A nanobody against a UPF0102 protein, substitution by substitution

The surface this nanobody covers is a largely hydrophobic helix face, with a neighboring strand and loops that bring charged residues to its rim. It belongs to the UPF0102 protein CLV93_102361, from Prolixibacteraceae.

The target sequence is: MTRKSRELGEKGEQIAADYLTRKGYRIIERNWIFDHKELDIIAYDGDDLVFVEVKTRTGYQYEHPLEAISSGKIRNLVTAADIFLRMRNLDVESRFDVITVVFYGEKFELQHYPGAFIPPVN

The starting nanobody, 119 residues long, is: QVQLVESGGGMVQPGGSLRLSCAASGFTFSDYLMSWVRRAPGKGPEWVSYINGKGKFKLYADSVKGRFTISRDNAKNTLYLQMNSLKPEDTALYYCARTNLDSGDKEYWGQGTQVTVSS

Co-folded model of the target and the binder:
């Protein structure tokens, strides 16, 4: 990971954290690491525990950020979330959210996919 | 001697529903994260859904969101997949899997149950 890429990811994560706080989430962990497992943001949305993956990109990439989440990455995230719940002895409803932060020079666009694992209304 | 036995597959018309079951034995079912994986003709395996041991954390592939529901009954050692609004693209052999939490541990898979969606 290059220094510029790491700095971009850190900036994107801070933007996501600020957004979640403004929306009334209570963040309890950031950059949780255990045994090479990583979770970006962990927060309560009311009584639900939410694991948030933050994807940061520049807007000149033609690939959509959400489409870049591989099945292997998803397995790692699911495993990490389960470990967190077990280590903290939490018996709560929980879900996985994705936040994408796309930079266009000095501007950014944020999209929050809450309950990406909850059926969309269509 | 971990055993996973899938059932409930069959032929159905587009828009129909099926409920798959997976009977588990040989391990403490409620301790394990479980998943459904499918293999369509001529394609590699595709994860469909995950559920944690307590059944309160669930994850779905984008292709099945809003149509499929994963659940488990820990008292019966059974994993379920409710499949609604089925499409021809859902045609596949569906496997129940015990997802490994440690990098060194073995994943276990059942033999699969066939789901065929056609007019």
């Amino acid at each position: 990971m290059t220094r510029k890429s790491r700095e971009l990811g850190e900036k994107g994560e801070q933007i996501a954290a600020d957004y979640l706080t403004r929306k009334g989430y209570r963040i309890i962990e950031r950059n949780w690491i255990f045994d090479h497992k990583e979770l970006d943001i962990i927060a309560y949305d009311g009584d639900d525990l939410v694991f948030v993956e933050v994807k940061t990109r520049t807007g000149y990439q033609y690939e959509h950020p959400l489409e870049a989440i591989s099945s292997g990455k998803i397995r790692n995230l699911v495993t990490a979330a389960d470990i967190f719940l077990r280590m903290r002895n939490l018996d709560v409803e929980s879900r996985f959210d994705v936040i994408t932060v796309v930079f266009y020079g000095e501007k950014f666009e944020l999209q929050h996919y809450p309950g990406a694992f909850i059926p969309p209304v269509n | 001697q971990v055993q996973l036995v899938e059932s409930g597959g069959g032929m159905v018309q587009p828009g129909g529903s099926l409920r798959l079951s997976c009977a588990a034995s040989g391990f403490t079912f409620s301790d394990y994260l479980m998943s459904w994986v499918r293999r369509a003709p001529g394609k590699g395996p595709e994860w469909v859904s995950y559920i944690n041991g307590k059944g309160k954390f669930k994850l779905y592939a984008d292709s099945v969101k809003g149509r499929f529901t994963i659940s488990r009954d820990n008292a019966k050692n059974t994993l379920y997949l409710q499949m609604n609004s089925l499409k021809p693209e859902d045609t596949a052999l569906y496997y129940c899997a015990r997802t490994n939490l440690d990098s060194g541990d073995k994943e276990y898979w059942g033999q699969g149950t066939q789901v065929t969606v056609s007019s």

Every structure and every effect on binding described here comes from computation, not experiment. Residues are numbered sequentially along each chain, not by an antibody scheme. Each round is compared with the parent sequence, meaning the best design so far.

1. Is the K56N variant a better binder than the parent sequence? No, it is predicted to bind far worse. In the binder's CDR2, Lys56 lies against the target's Asp91, Val92 and Glu93, forms a salt bridge with Asp91, and pairs its backbone with that of Ser94. Asparagine is shorter and neutral, and the variant has no reliable modelled pose, which suggests that lysine's reach, its charge or both help anchor the loop.

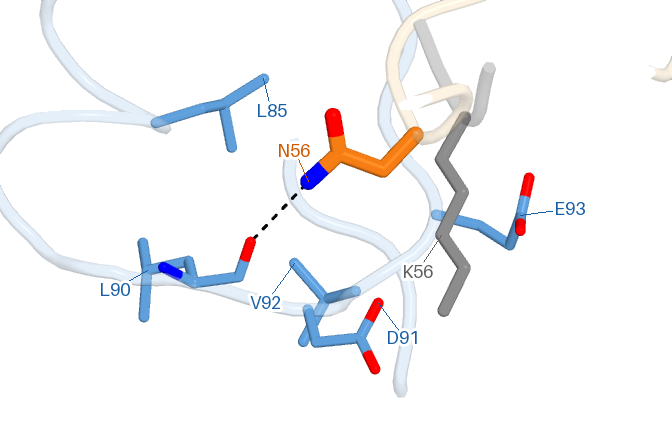
K56N beside target residues Asp91, Val92 and Glu93, with the old side chain in gray, the new one in orange and the target's residues in blue. Dashes in these pictures mark polar contacts in a single prediction; a bond that most other predictions lack is treated as absent in the text.

2. Is K56W likely to make the binder stickier? No, the prediction is for far weaker binding, with no settled placement on the target. Tryptophan offers plenty of surface but cannot replace the salt bridge to the target's Asp91. Bulk alone seems a poor substitute for a flexible, positive side chain on this acidic loop.

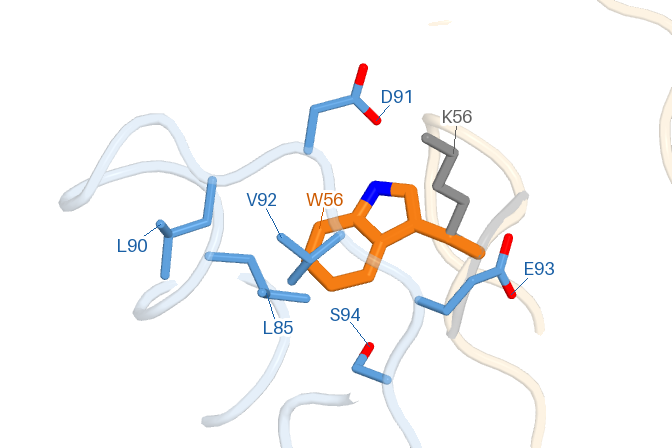
K56W overlaid on the parent pose, with target residues Asp91, Val92, Glu93 and Ser94.

3. Do K54E, K56N and D102Y together damage binding? They do, and predicted binding suffers badly. In the parent, Lys54 grazes the target's Asn89, Leu90 and Asp91, while the binder's Asp102 has no lasting partner. The variant cannot be placed with confidence. Glutamate near the target's Asp91 may add repulsion, but K56N causes a large drop by itself, so the other two cannot be judged.

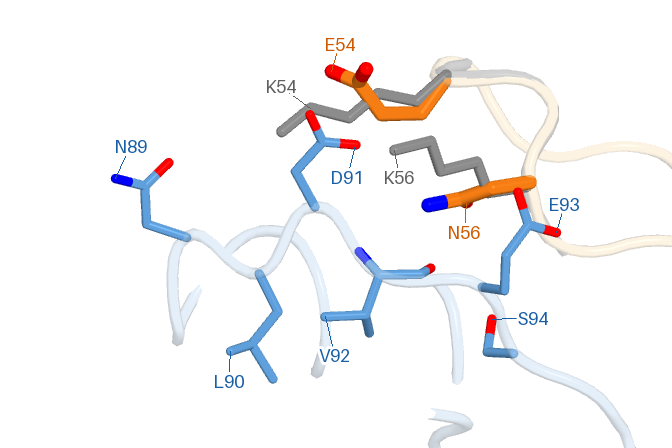
K56N and K54E overlaid on the parent pose, along the target stretch from Asn89 to Ser94.

4. Does a variant with L33D, K54D and F57I outdo the parent sequence? No, its computed binding is far worse. The binder's Leu33 rests on the target's Val78 and Asp82, and its Phe57 fills a pocket that includes the target's Phe51, Val78, Ala81, Leu85 and Phe96. No dependable pose emerges for the variant. Both new aspartates would sit near target aspartates, and isoleucine reshapes the pocket contact, so any of the three could contribute.

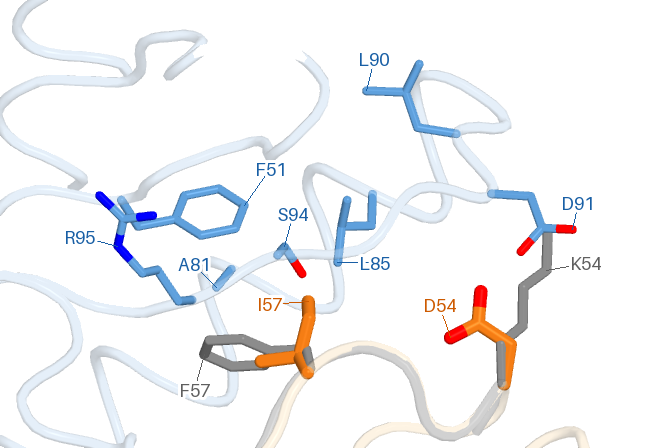
F57I and K54D overlaid on the parent pose, with target residues Phe51, Ala81, Leu85 and Asp91.

5. Are Y50R, L59K and E107R likely to tighten the binder's grip? No, the expected grip is far weaker, and the pose becomes uncertain. The binder's Tyr50 covers the target's Ile74 and Val78, its Leu59 meets the target's Val78, Phe96 and Phe117, and its Glu107 forms a salt bridge with the target's Arg75. Putting charges on a hydrophobic patch and reversing one side of a salt bridge are both plausible causes.

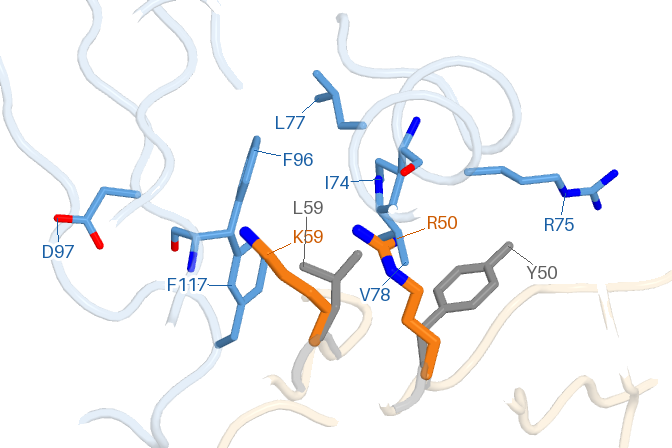
L59K and Y50R overlaid on the parent pose, with target residues Ile74, Val78, Phe96 and Phe117.

6. Is binding harmed by D31Q, K58Q and L101V? Yes, modelled binding falls sharply. In the parent, the backbone of Asp31 hydrogen-bonds to the target's Arg86, Lys58 brushes the target's Ser94, and Leu101 just reaches the target's Thr79 and Asp82. The variant has no convincing pose, a loss that these modest contacts do not explain.

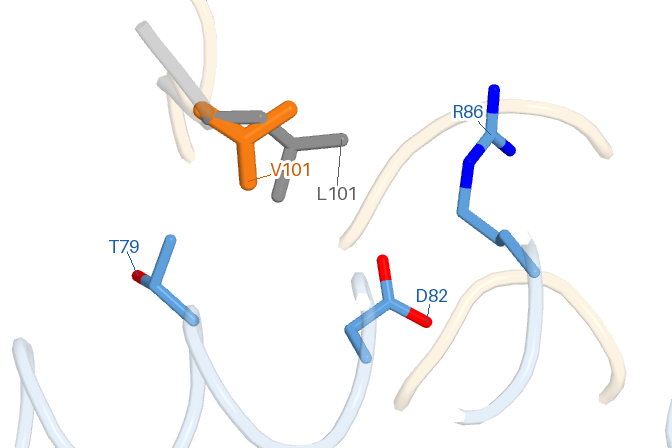
L101V overlaid on the parent pose, with target residues Thr79, Asp82 and Arg86.

7. Do L33V, F57R and E107M make a better binder? No, they are predicted to make a far worse one, without a clear docking position. Valine shortens the side chain facing the target's Val78, and methionine gives up the salt bridge to its Arg75. Arginine in the mostly nonpolar pocket of the binder's Phe57 is a natural suspect, though it is not tested alone.

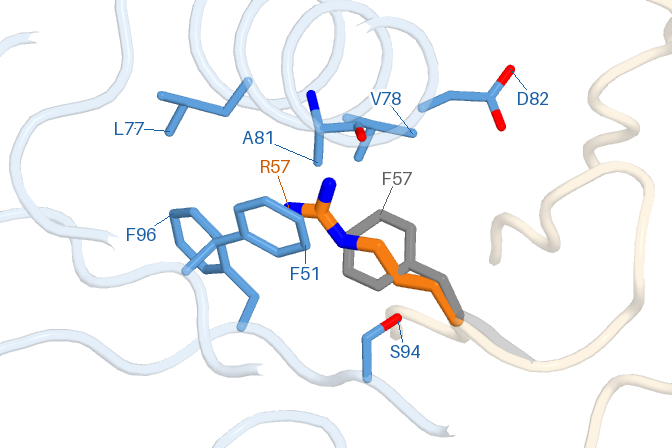
F57R overlaid on the parent pose, with target residues Phe51, Val78, Ala81 and Phe96.

8. Is L101I likely to make the binder stickier? No, predicted binding is about unchanged. Leucine at this CDR3 position only skims the target's Thr79 and Asp82, whereas isoleucine settles against its Ile83. Trading one light hydrophobic contact for another seems to bring no net gain, and the parent sequence stays as it is.

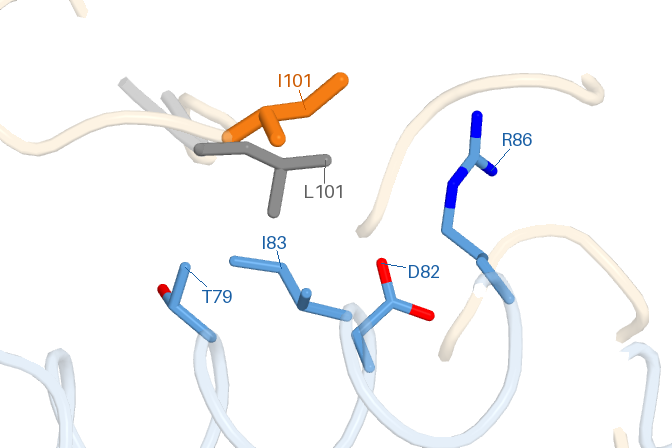
L101I beside target residues Thr79, Asp82, Ile83 and Arg86.

9. Does pairing K56V with E107W damage binding? It does, with a large computed loss and no trustworthy pose. The pair removes the salt bridges to the target's Asp91 and Arg75. Although the two effects cannot be separated, the result fits the earlier losses on replacing the binder's Lys56.

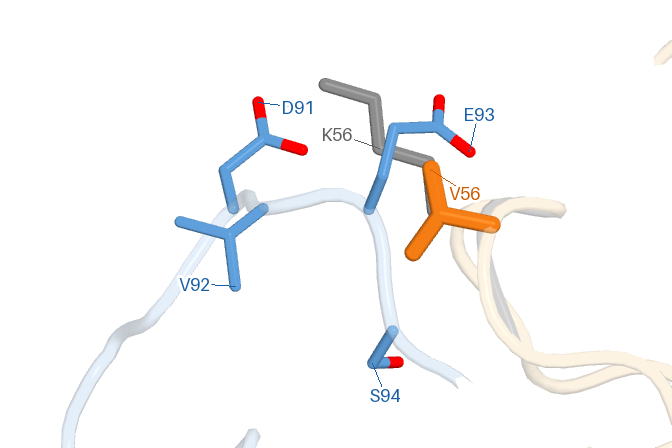
K56V overlaid on the parent pose, with target residues Asp91, Val92, Glu93 and Ser94.

10. Is the L59V variant a better binder than the parent sequence? Yes, it is predicted to bind better, and it becomes the new parent. Valine keeps leucine's contacts with the target's Val78 and Phe117 but lets go of Phe96, while over in CDR3 the binder's Leu101 now rests on the target's Thr79. A smaller side chain that is still hydrophobic may let the whole binder seat more comfortably.

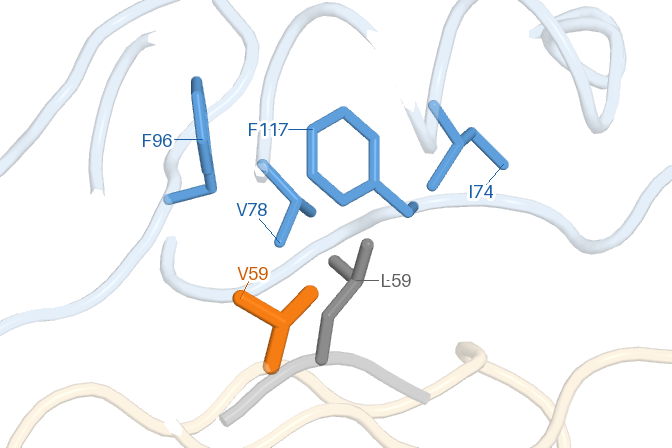
L59V beside target residues Ile74, Val78, Phe96 and Phe117.

11. Are N52Y and V59W likely to strengthen the hold on the target? No, the hold is expected to be far weaker, with no well-defined pose. The binder's Asn52 lies just within reach of the target's Asp82 and Leu85, and its Val59 sits on the target's Val78 and Phe117. Large aromatic rings may crowd either site.

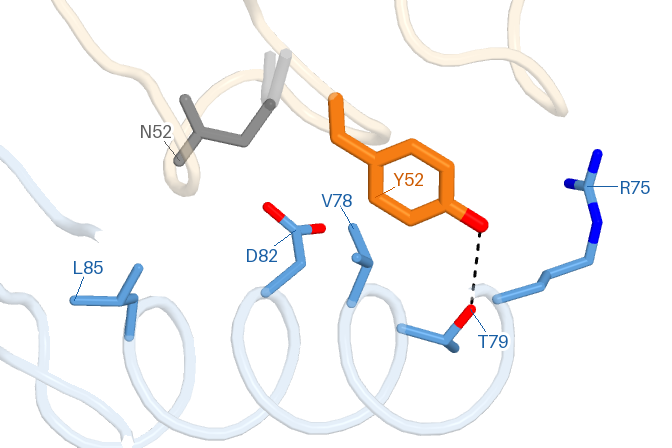
N52Y beside target residues Val78, Thr79, Asp82 and Leu85.

12. Does K56N hurt binding now that the parent carries Val59? It does, and the predicted loss is again large. Here the binder's Lys56 adds a hydrogen bond to the backbone of the target's Asp91, alongside its salt bridge and packing. With asparagine the pose is once more unreliable, so the gain at position 59 does not appear to compensate.

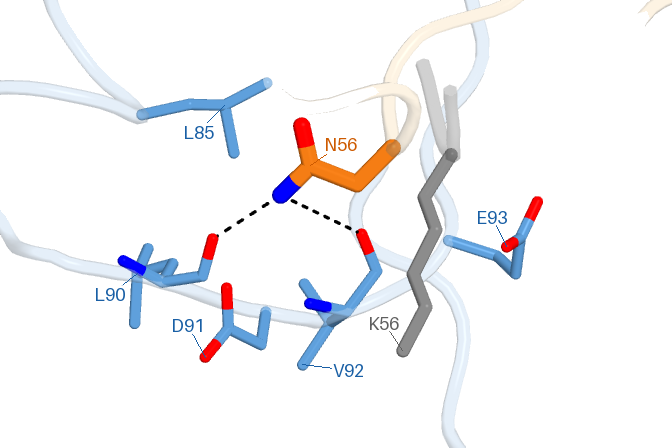
K56N beside target residues Leu90, Asp91, Val92 and Glu93.

13. Does a variant with L101A and G104P beat the parent sequence? Yes, its modelled binding is better, and both substitutions carry forward. Alanine trades leucine's packing on the target's Thr79 for a light touch on Lys37 and Thr79. Proline grazes the target's Arg75, where glycine had no stable contact. Such faint contacts explain little. Proline may stiffen CDR3 in a useful shape, but neither change is isolated.

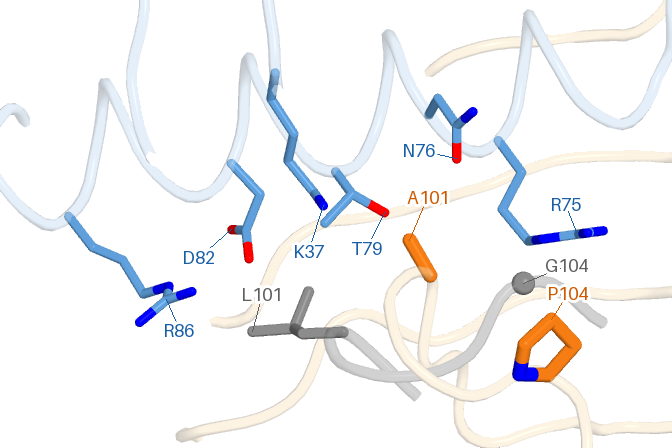
L101A and G104P beside target residues Lys37, Arg75 and Thr79.

14. Are K56N and V59L likely to make this binder stickier? No, it is predicted to be far less sticky. The binder's Asn56 keeps the backbone pairing with the target's Ser94 and hydrogen-bonds to the target backbone at Leu90 and Val92, but lysine's salt bridge and packing are gone. Leucine at position 59 meets the target's Val78 and Phe96 in place of Val78 and Phe117. Elsewhere, the binder's Asn52 and Ala101 gain contacts, while its Trp47 and Lys54 lose theirs with the target's Ser71 and Asp91. The new hydrogen bonds apparently cannot cover the losses.

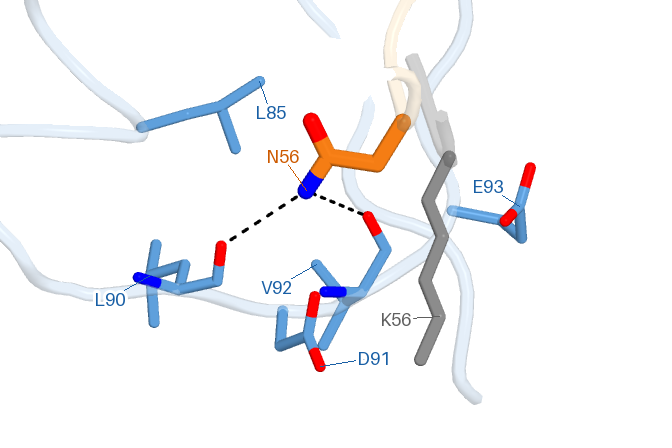
K56N with target residues Leu85, Leu90, Asp91, Val92 and Glu93.

15. Do N52A, K54M and D102Y damage binding? They do: computed binding suffers, and the binder adopts a different pose. Its Lys54 lay against the target's Asp91, whereas methionine lies on the target helix at Asp82, Ile83 and Arg86. The binder's Ala52 presses on the target's Asp82, which asparagine only brushed, and position 102 still has no steady partner. With the whole pose shifted, no single substitution can take the blame.

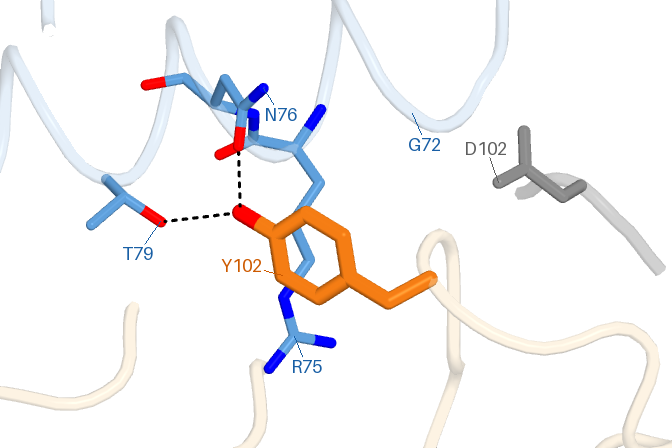
D102Y with the parent binder overlaid on the new pose, near target residues Gly72, Arg75, Asn76 and Thr79.

16. Is a variant with D31E, F57L and N100D a better binder? Yes, it is predicted to bind better, and all three join the parent sequence. Leucine keeps the target's Leu85, Ser94 and Phe96 from phenylalanine's wider footprint. The backbone of the binder's Asp100 gains a hydrogen bond to the target's Arg75, whose charge may also suit a nearby acid. Position 31 has no stable contact before or after. The binder's Leu33, Val59 and Ala101 pick up the target's Thr79, Phe96 and Lys37, respectively, suggesting a broader reseating that cannot be credited to one change.

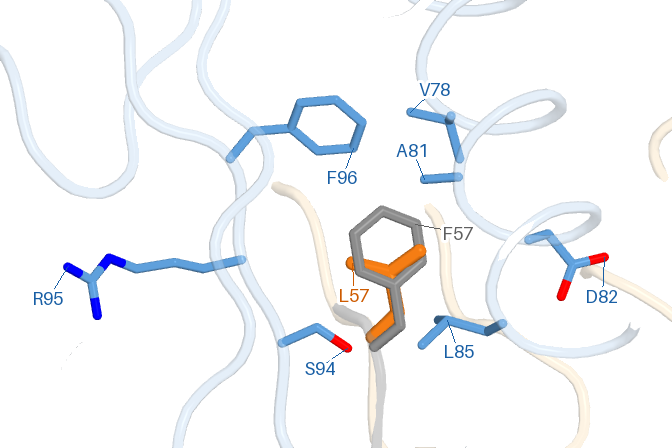
F57L beside target residues Val78, Leu85, Ser94 and Phe96.

17. Are E31D and A101L likely to tighten binding? No, binding is expected to weaken, and neither is kept. The binder's Asp31 regains its backbone hydrogen bond to the target's Arg86. Its Leu101 rests on the target's Thr79, but alanine's backbone bond to the target's Lys37 disappears, and the binder's Leu33 loses touch with Thr79. The larger side chain may compete for that spot, although position 31 could also matter.

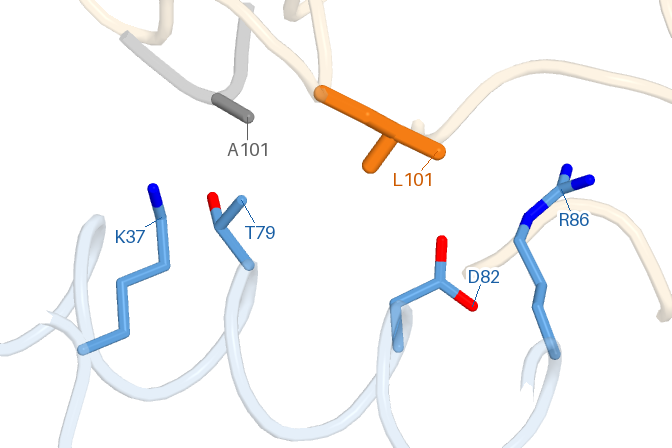
A101L beside target residues Lys37, Thr79, Asp82 and Arg86.

The best design overall comes from round 16 and carries D31E, F57L, L59V, N100D, L101A and G104P. It is predicted to bind far better than the start, with a confidently modelled interface.

Its sequence is: QVQLVESGGGMVQPGGSLRLSCAASGFTFSEYLMSWVRRAPGKGPEWVSYINGKGKLKVYADSVKGRFTISRDNAKNTLYLQMNSLKPEDTALYYCARTDADSPDKEYWGQGTQVTVSS

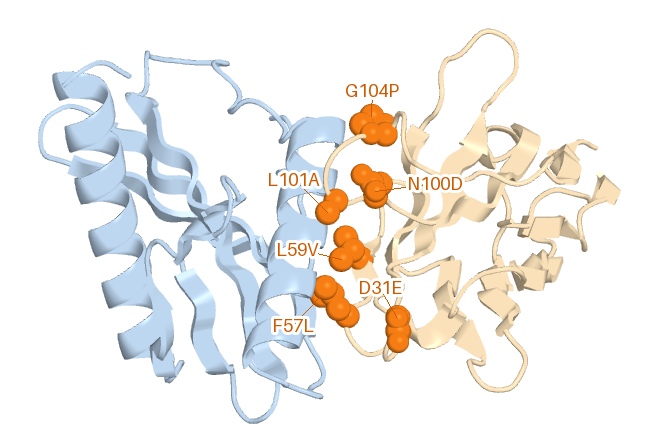
The whole final complex, with the target in pale blue, the binder in pale orange and the side chains that differ from the start as orange spheres.

So what does this target want from a binder? The predictions most clearly favor lysine at binder position 56, long and positive against the target's acidic loop at Asp91 to Glu93, with its backbone paired to Ser94. Every variant that replaces it has far worse computed binding.

On the target's hydrophobic face, they favor moderately sized nonpolar side chains: the binder's Leu57 against the target's Leu85 and Phe96, and its Val59 against the target's Val78, Phe96 and Phe117. L59V is the only predicted gain traced to a single substitution. The binder's Leu33, Trp47 and Tyr50 cover the rest of the helix contact, and its framework Lys65 hydrogen-bonds to the target backbone at Pro114 and Gly115. In CDR3, the favored combination is Asp100, a small Ala101 and a rigid Pro104, which together engage the target's Arg75 and Lys37.

The predictions argue against charges on the hydrophobic face, acids facing the target's Asp82 or Asp91, and bulky rings at binder positions 52 and 59. Those warnings come from combined substitutions, so they are less certain than the predicted cost of giving up the binder's Lys56.